The target was holo-[acyl-carrier-protein] synthase from bacteria: MMELGVDLVEIGRIRELARRNPRFLRRIFSASEIAYCRAKKDPWPHFAVRFAAKEAVYKALGKAEVPLTAISVARDAKGRPSIRVAGRCVAKLKLSLSHGRDHAVAFAIRL
The starting binder was a nanobody, its residues numbered sequentially along the chain: QVQLVESGGGSVQAGGSLRLSCAASGSITFFLKLAWFRQAPGKGREGVAVINPDGYYADAVKGRFTISQDNAKNTLYLQMNSLKPEDTAMYYCAADFSLGGRGYSVSEDDYAYWGQGTQVTVSS

Predicted structure:
Amino acid sequence: MMELGVDLVEIGRIRELARRNPRFLRRIFSASEIAYCRAKKDPWPHFAVRFAAKEAVYKALGKAEVPLTAISVARDAKGRPSIRVAGRCVAKLKLSLSHGRDHAVAFAIRL
Amino acid sequence: QVQLVESGGGSVQAGGSLRLSCAASGSITFFLKLAWFRQAPGKGREGVAVINPDGYYADAVKGRFTISQDNAKNTLYLQMNSLKPEDTAMYYCAADFSLGGRGYSVSEDDYAYWGQGTQVTVSS
Repeated sequence: MMELGVDLVEIGRIRELARRNPRFLRRIFSASEIAYCRAKKDPWPHFAVRFAAKEAVYKALGKAEVPLTAISVARDAKGRPSIRVAGRCVAKLKLSLSHGRDHAVAFAIRL
Repeated sequence: QVQLVESGGGSVQAGGSLRLSCAASGSITFFLKLAWFRQAPGKGREGVAVINPDGYYADAVKGRFTISQDNAKNTLYLQMNSLKPEDTAMYYCAADFSLGGRGYSVSEDDYAYWGQGTQVTVSS
């Protein structure tokens, strides 16, 4: 069973997929995640980093039978990422995120 | 548990048509990658067609094969027209919940879920 996951995502690719496929964002993100990202001046880095996070968590769970819409990242009281899978907080999963101009990266470790 | 079950294979003369089906036990819309692969006798498994979101057809089948899905029936299809003897192979349905970094993939290593396959035999 894989206990870590990493994912690198081109920000422009997420934007283009959303443009070409009207339902793309709703297949991956919750309504609240979409609203959060769309409230940003430039939403695409925020979509891309959350997409990378969902992908990294999925890999760290060993590609468990969980769709990406069921994996969500919120922030705890200290601003650190917290992870929910199918509505349950998963304290044993740790997540780090970053993005630059063109790419977003996420790294997940299952303790 | 995710299960994929192929059907619709069989024997057909060259120039004929077949439609393959792949029934999923859960909602097919949760998969970000869905594909058909095939394996001819003595060969490795190769990607034939990928749906969602980027789409792909192998050069050997372009214009003859069409991949599609029916979300209400949780079924992936491969419509195969103008069949040739070189299309003879075991055909596999493949799926994964993730896209990875590129959106689609023709590598079998990028798919976590597989059916057991359905045989297509095309006689000259």
Every structure and every effect reported here was computed, the effects being judged from modelled interfaces, and nothing was measured.

The first variant carried D54E, a mutation in CDR2, and was predicted to bind more tightly than the starting design. Asp54 had formed a salt bridge with the target's Arg20. In the model of the variant, Glu54 paired with the target's Arg13 instead and also lay against Leu17 of the target. Glutamate keeps the negative charge of aspartate on a longer side chain, which may have let it reach Arg13 and Leu17 together. D54E was carried forward into the baseline.

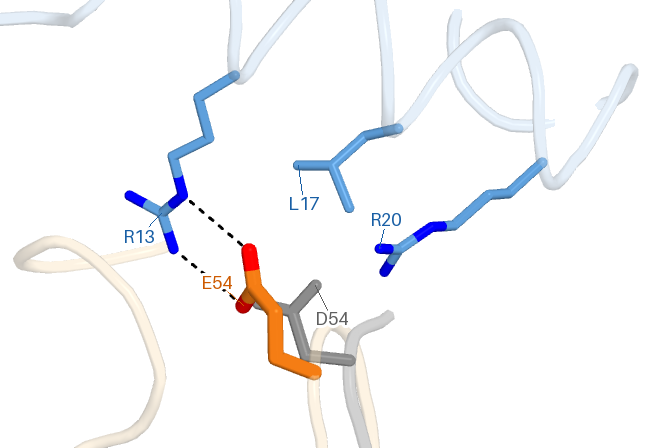
Close-up of D54E, with the old side chain in gray, the new one in orange and target residues Arg13, Leu17 and Arg20 in blue. In every panel, a dashed line is a polar contact in that particular model; the description keeps to bonds found in a majority of the models.

P53F + F97L, which paired a CDR2 mutation with one in CDR3, was predicted to improve binding over the new baseline. Pro53 had rested on the target's Leu17, whereas Phe53 covered Asn21, Phe24 and Arg27 of the target. At position 97, leucine kept the contacts with the target's Tyr58, Glu65 and Val66 but gave up the one with Pro67 and a backbone hydrogen bond to Tyr58. Elsewhere, Asp96 lost its salt bridge with the target's Lys63, and Tyr113 its hydrogen bond to that residue's backbone, while the backbone of Gly100 gained a hydrogen bond to Glu55. The larger aromatic surface at position 53 is a plausible source of the gain, but the two mutations were not separated. Both entered the baseline.

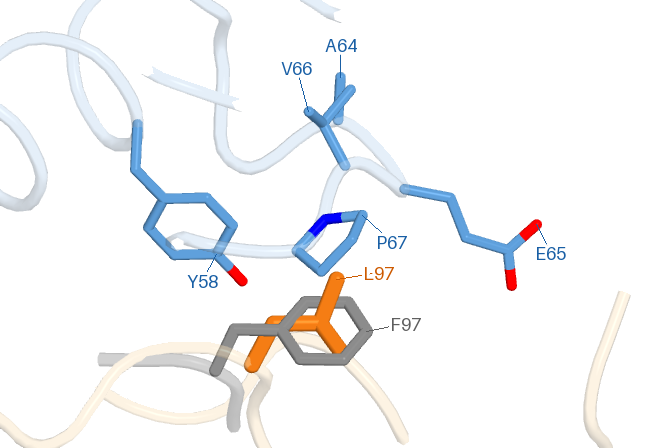
Close-up of F97L, with target residues Tyr58, Ala64, Glu65, Val66 and Pro67.

S98N, a single mutation in CDR3, was predicted to be severely damaging, and the baseline was retained. Ser98 had sat against the target's Tyr58. Asn98 still touched Tyr58 and added a contact with Glu55, but the backbone hydrogen bond from the binder's Gly100 to the target's Arg13 disappeared. Asparagine is bulkier than serine, so a tight fit at this point in the loop may be the reason; the added contact evidently did not compensate.

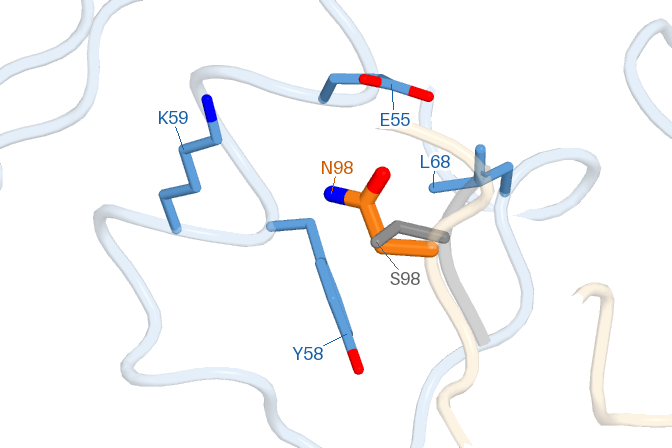
Close-up of S98N, with target residues Glu55, Tyr58, Lys59 and Leu68.

F53P + Y104F was predicted to bind far more weakly than the baseline and was not kept. The first mutation restored proline in CDR2, replacing the phenylalanine that covered the target's Asn21, Phe24 and Arg27 with a smaller residue that met only Leu17. Tyr104, in CDR3, had no steady contact with the target, and neither did Phe104. Contacts of Asp96 with Tyr58, Leu97 with Val66 and Ala112 with Lys63 were also lost. The reduced surface at position 53 probably contributed, although the pair leaves the share of each mutation open.

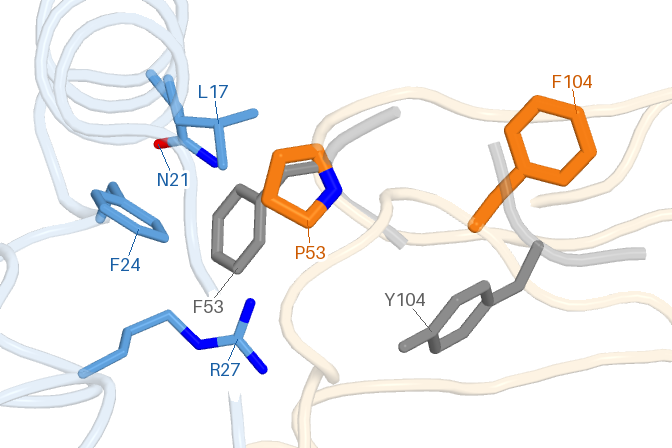
Close-up of F53P + Y104F, with target residues Leu17, Asn21, Phe24 and Arg27.

For T29S + F30K, both in CDR1, predicted affinity increased. The residue at position 29 held the target's Arg27 through a backbone hydrogen bond, which persisted when threonine became serine. Phe30 had no steady contact in the baseline, while Lys30 formed a salt bridge with the target's Glu65. Placing a positive charge near this acidic residue is a reasonable explanation for the improvement, though the mutations were tested only together. Both were carried forward.

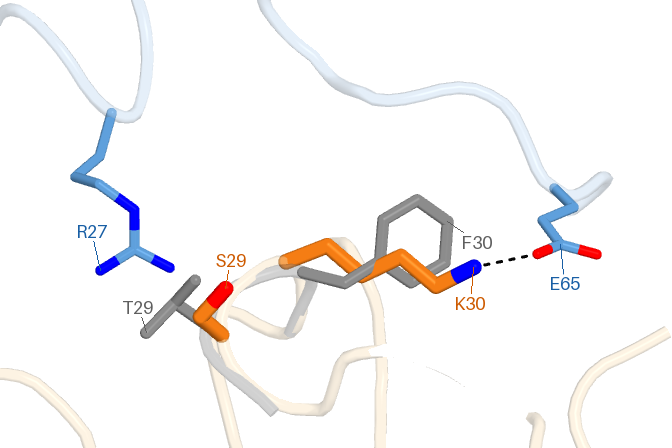
Close-up of T29S + F30K, with target residues Arg27 and Glu65.

Y56H + V106F was predicted to impair binding, so the baseline stood. Neither Tyr56 in CDR2 nor Val106 in CDR3 had a steady contact with the target, and their replacements made none. The visible change was indirect: the binder's Glu54 switched its salt bridge from the target's Arg13 to Arg20. That shift accompanied the weaker prediction, but the contacts do not show how either mutation caused it.

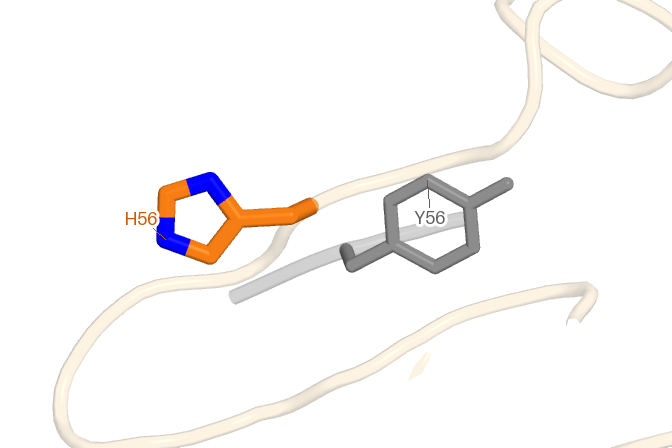
Close-up of Y56H, with no target residue close enough to be drawn.

The CDR3 variant S105G + D109E was predicted to be tolerated, with affinity essentially unchanged, and the baseline was kept. Ser105 lay away from the target, as did Gly105. Position 109 met the target's Lys63 through a backbone hydrogen bond, which remained with glutamate in place of aspartate. The backbone of Gly101 also gained a hydrogen bond to the target's Asp7, without any clear benefit. Preservation of both the charge and the backbone contact at position 109 fits the neutral result.

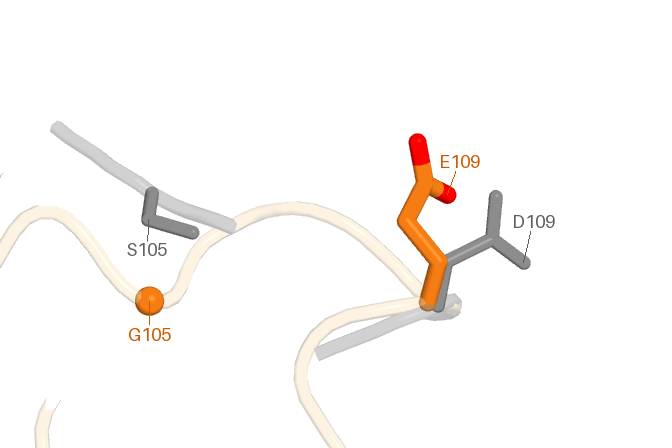
Close-up of S105G + D109E, with no target residue close enough to be drawn.

L99F + D110G, again in CDR3, was predicted to bind more weakly than the baseline, which was retained. Leu99 had packed against the target's Phe24 and Phe51, with a backbone hydrogen bond to Glu55. Phe99 kept all of these and extended to Arg13 and Leu17. Asp110 made only marginal contact with the target's Lys63, and Gly110 did the same. The contact list therefore offers no direct explanation; loss of a negative charge near Lys63 is one possibility, and poor accommodation of the larger Phe99 is another.

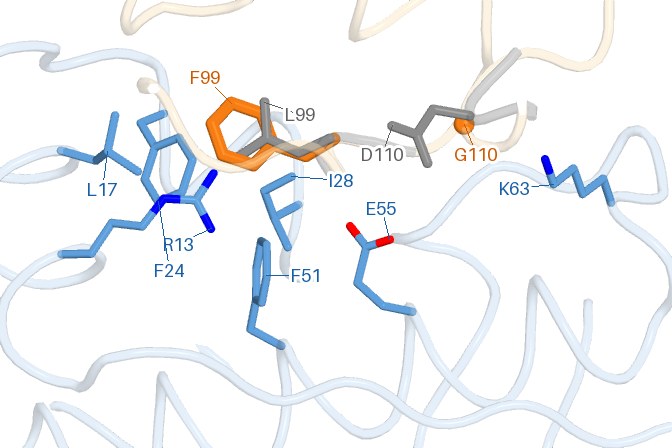
Close-up of L99F + D110G, with target residues Arg13, Leu17, Phe24, Ile28, Phe51, Glu55 and Lys63.

L97D + R102W was predicted to be strongly damaging, and neither CDR3 mutation was adopted. Leu97 had contacted the target's Tyr58, Glu65 and Val66; Asp97 kept Tyr58, including the backbone hydrogen bond, but lost the other two. Arg102 had formed a salt bridge with the target's Glu10 and packed on Arg13. Trp102 could not replace that charge pairing, though it touched Arg13, Leu17 and Phe51. The salt bridge between the binder's Lys30 and Glu65 was lost as well. An unfavorable charge near Glu65 and the missing partner for Glu10 are both likely factors, and this variant cannot rank them.

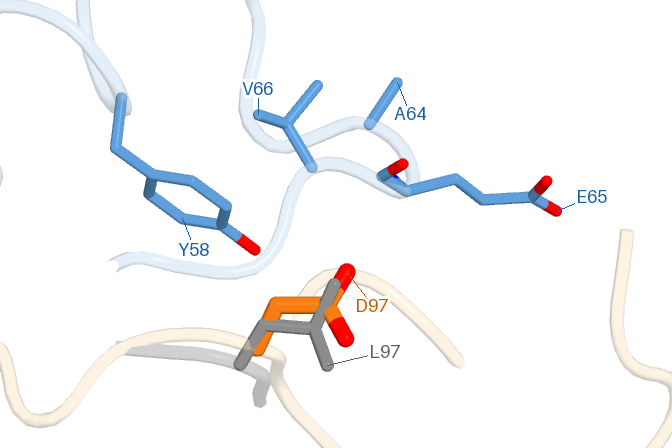
Close-up of L97D, with target residues Tyr58, Ala64, Glu65 and Val66.

With L97Y + S98A, predicted affinity was essentially unchanged, and the baseline was kept. Tyr97 preserved the backbone hydrogen bond to the target's Tyr58 and the packing on Tyr58 and Glu65, but not the contact with Val66. Ala98 stayed against Tyr58, as Ser98 had. The salt bridge from Lys30 to Glu65 was absent, while the backbone of Val2 gained a hydrogen bond to Glu65. The small size of alanine is consistent with its acceptance at position 98, and an uncharged aromatic residue appeared acceptable at position 97.

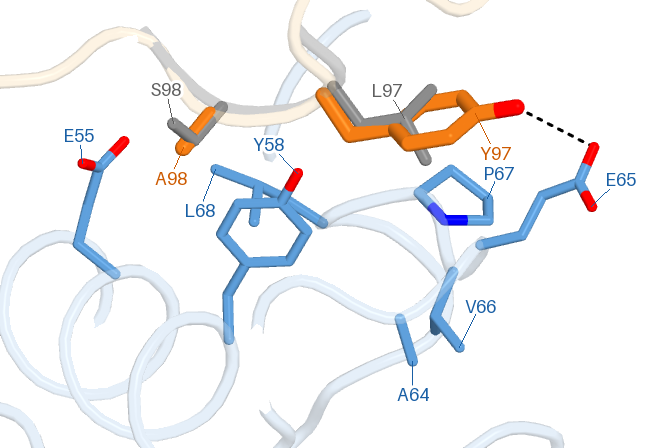
Close-up of L97Y + S98A, with target residues Glu55, Tyr58, Ala64, Glu65, Val66, Pro67 and Leu68.

G55I, in CDR2, was predicted to be neutral and did not alter the baseline. Gly55 had no steady contact with the target, and the much larger, hydrophobic Ile55 made none either. Its side chain probably pointed away from the interface, leaving little to gain or lose.

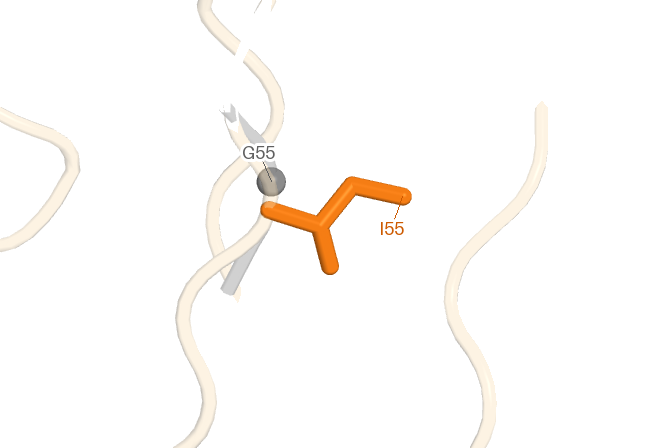
Close-up of G55I, with no target residue close enough to be drawn.

D109S + Y113P in CDR3 was predicted to impair binding, and the baseline was retained. Ser109 kept the backbone hydrogen bond to the target's Lys63 but removed a negative charge from its vicinity. Tyr113 had only grazed Glu65, and Pro113 made no steady contact. Ser98 gained a hydrogen bond to Glu55 and a contact with Leu68, and Val2 a backbone hydrogen bond to Glu65, whereas Ala112 lost its contact with Lys63. The lost charge may have mattered, but the pair does not isolate it.

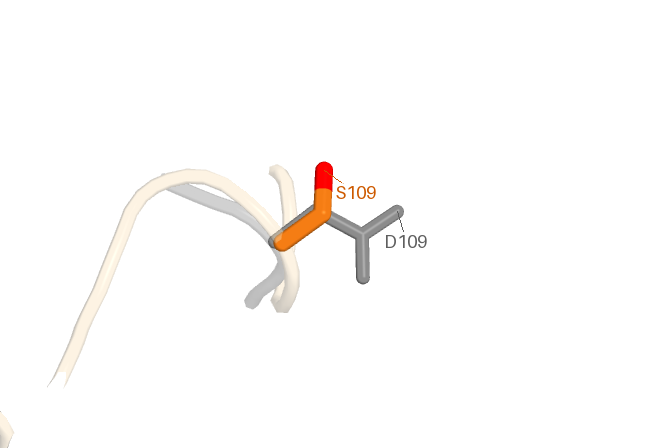
Close-up of D109S, with no target residue close enough to be drawn.

G103S, a CDR3 mutation, was predicted to be tolerated, with no meaningful change from the baseline, which stayed in place. Neither Gly103 nor Ser103 had a steady contact with the target. A small polar side chain at a position away from the interface would be expected to have little effect.

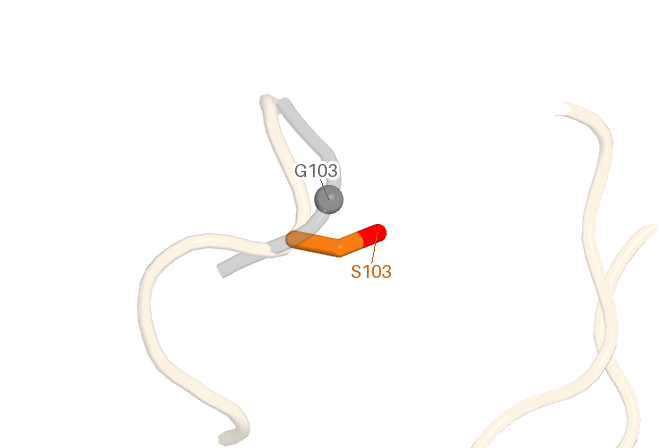
Close-up of G103S, with no target residue close enough to be drawn.

D109E, tested alone, was also predicted to leave affinity about the same, and the baseline was unchanged. The backbone hydrogen bond between position 109 and the target's Lys63 was present before and after. Glutamate and aspartate share a negative charge, so the extra length appeared to be of little consequence here.

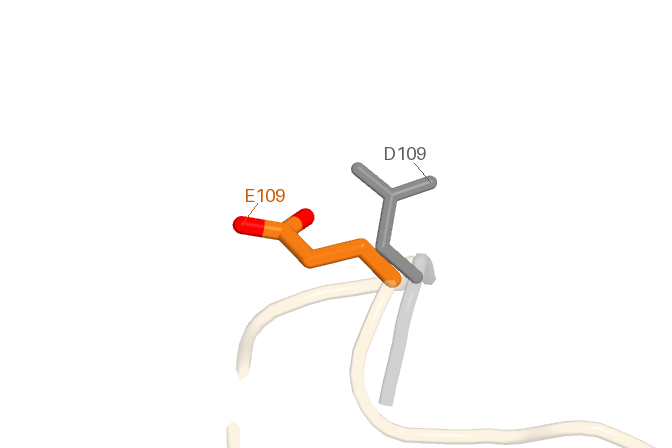
Close-up of D109E, with no target residue close enough to be drawn.

F53Y + E54M, in CDR2, was predicted to bind more weakly, and neither mutation was kept. Tyr53 still packed on the target's Asn21 and Phe24, and it exchanged its packing on Arg27 for a hydrogen bond to the same residue. Met54 stayed on Leu17 but lost the salt bridge that Glu54 had made with Arg13. Because methionine is uncharged, loss of that pairing is the likelier cause, although the tyrosine cannot be excluded.

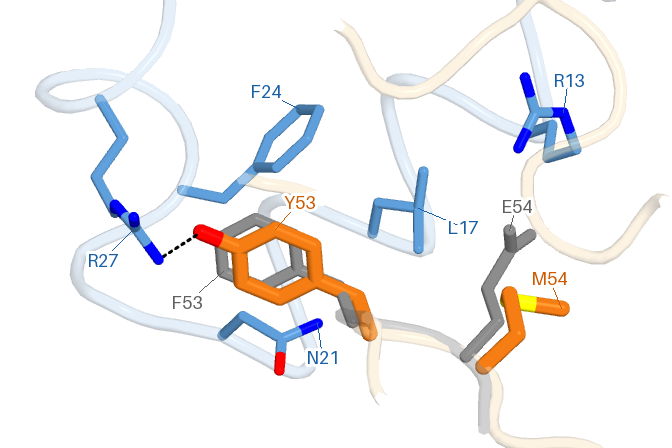
Close-up of F53Y + E54M, with target residues Arg13, Leu17, Asn21, Phe24 and Arg27.

S98P + G100P, which placed two prolines in CDR3, was predicted to be severely damaging, and the baseline was retained. Ser98 had packed on the target's Tyr58, and the backbone of Gly100 had hydrogen-bonded to Arg13 and Glu55. For the variant, the model gave no reliable placement of the binder, so its contacts cannot be compared. Proline restricts the backbone, which may have prevented the loop from adopting its earlier shape.

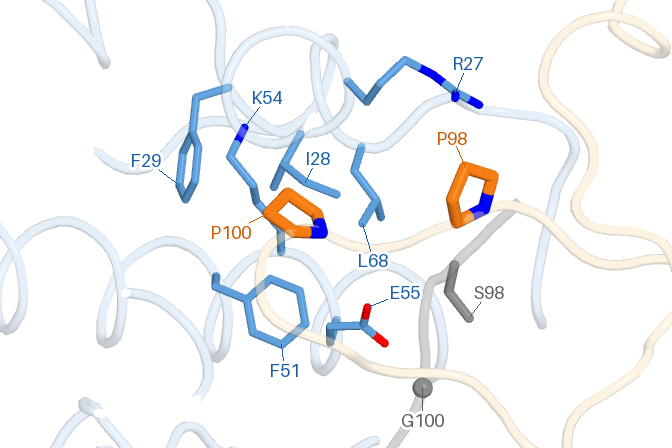
Close-up of S98P + G100P, laid onto the earlier design's pose, with target residues Arg27, Ile28, Phe29, Phe51, Lys54, Glu55 and Leu68.

L99A, in CDR3, was predicted to be tolerated, with affinity close to that of the baseline, which was kept. Ala99 lost the contact with the target's Phe24 but retained Phe51 and the backbone hydrogen bond to Glu55. Ser98 gained a hydrogen bond to Glu55, while Gly100 lost its backbone hydrogen bond to Arg13 and Leu32 its contact with Ile28. The retained contacts may have been enough to offset the smaller side chain.

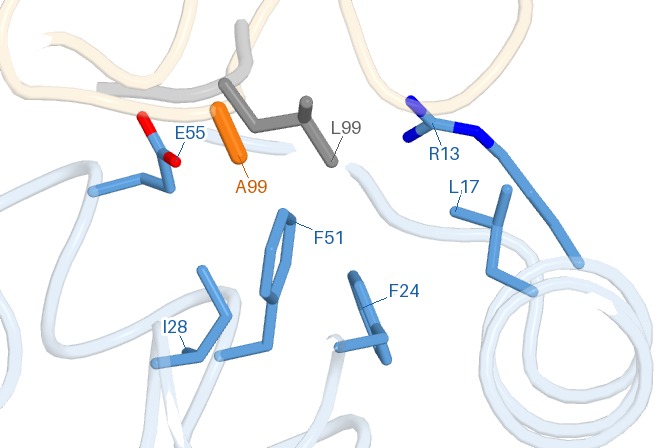
Close-up of L99A, with target residues Arg13, Leu17, Phe24, Ile28, Phe51 and Glu55.

L32P + D109S, joining CDR1 and CDR3 mutations, was predicted to impair binding and was not adopted. Leu32 had packed on the target's Arg27, Ile28 and Leu68, but Pro32 only skimmed Arg27. Ser109 kept the backbone hydrogen bond to Lys63 without the negative charge of aspartate. Lost hydrophobic contact at position 32 is a probable contributor, but the effects of the two mutations remain entangled.

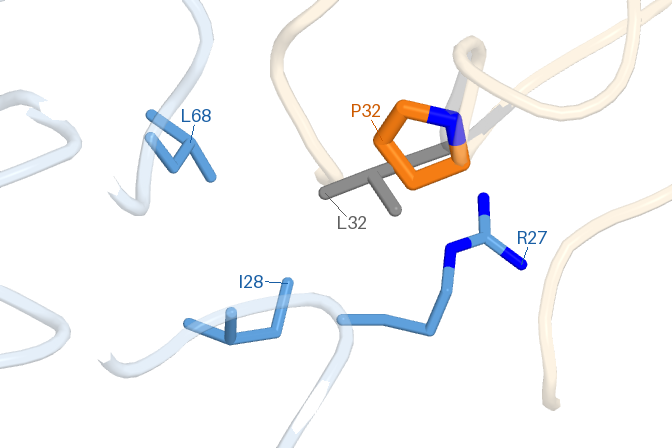
Close-up of L32P, with target residues Arg27, Ile28 and Leu68.

The best design overall was therefore the baseline established by T29S + F30K, which also carried D54E, P53F and F97L. It was predicted to bind far more tightly than the starting design, with moderate confidence in the modelled interface: QVQLVESGGGSVQAGGSLRLSCAASGSISKFLKLAWFRQAPGKGREGVAVINFEGYYADAVKGRFTISQDNAKNTLYLQMNSLKPEDTAMYYCAADLSLGGRGYSVSEDDYAYWGQGTQVTVSS

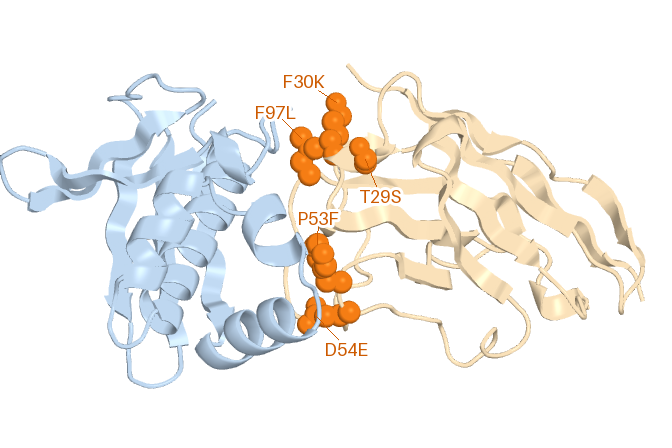
The whole final complex, with the target in pale blue, the binder in pale orange and the side chains that differ from the start as orange spheres.

Taken together, the predictions favored a binder that matched this target's mixture of charged and hydrophobic surface. In CDR2, they favored a large aromatic residue at position 53, over Asn21, Phe24 and Arg27, and an acidic one at position 54, where glutamate could pair with Arg13. In CDR1, leucine at position 32 suited Arg27, Ile28 and Leu68, and lysine at position 30 could pair with Glu65, although loss of that salt bridge was not always costly.

In CDR3, position 97 accepted uncharged leucine or tyrosine beside Tyr58 and Glu65, while aspartate appeared only in a strongly damaging pair. Position 98 called for a small residue: asparagine alone was severely damaging, whereas alanine was tolerated alongside L97Y. Leucine at position 99 could be trimmed to alanine, so filling that site further was not a priority. Arginine at position 102 was worth keeping opposite Glu10, and an acidic residue at position 109 near Lys63, though the evidence against their replacements came from combined mutations. Prolines at positions 98 and 100 were best avoided together. Positions 55 and 103 tolerated the changes tested and offered little predicted gain.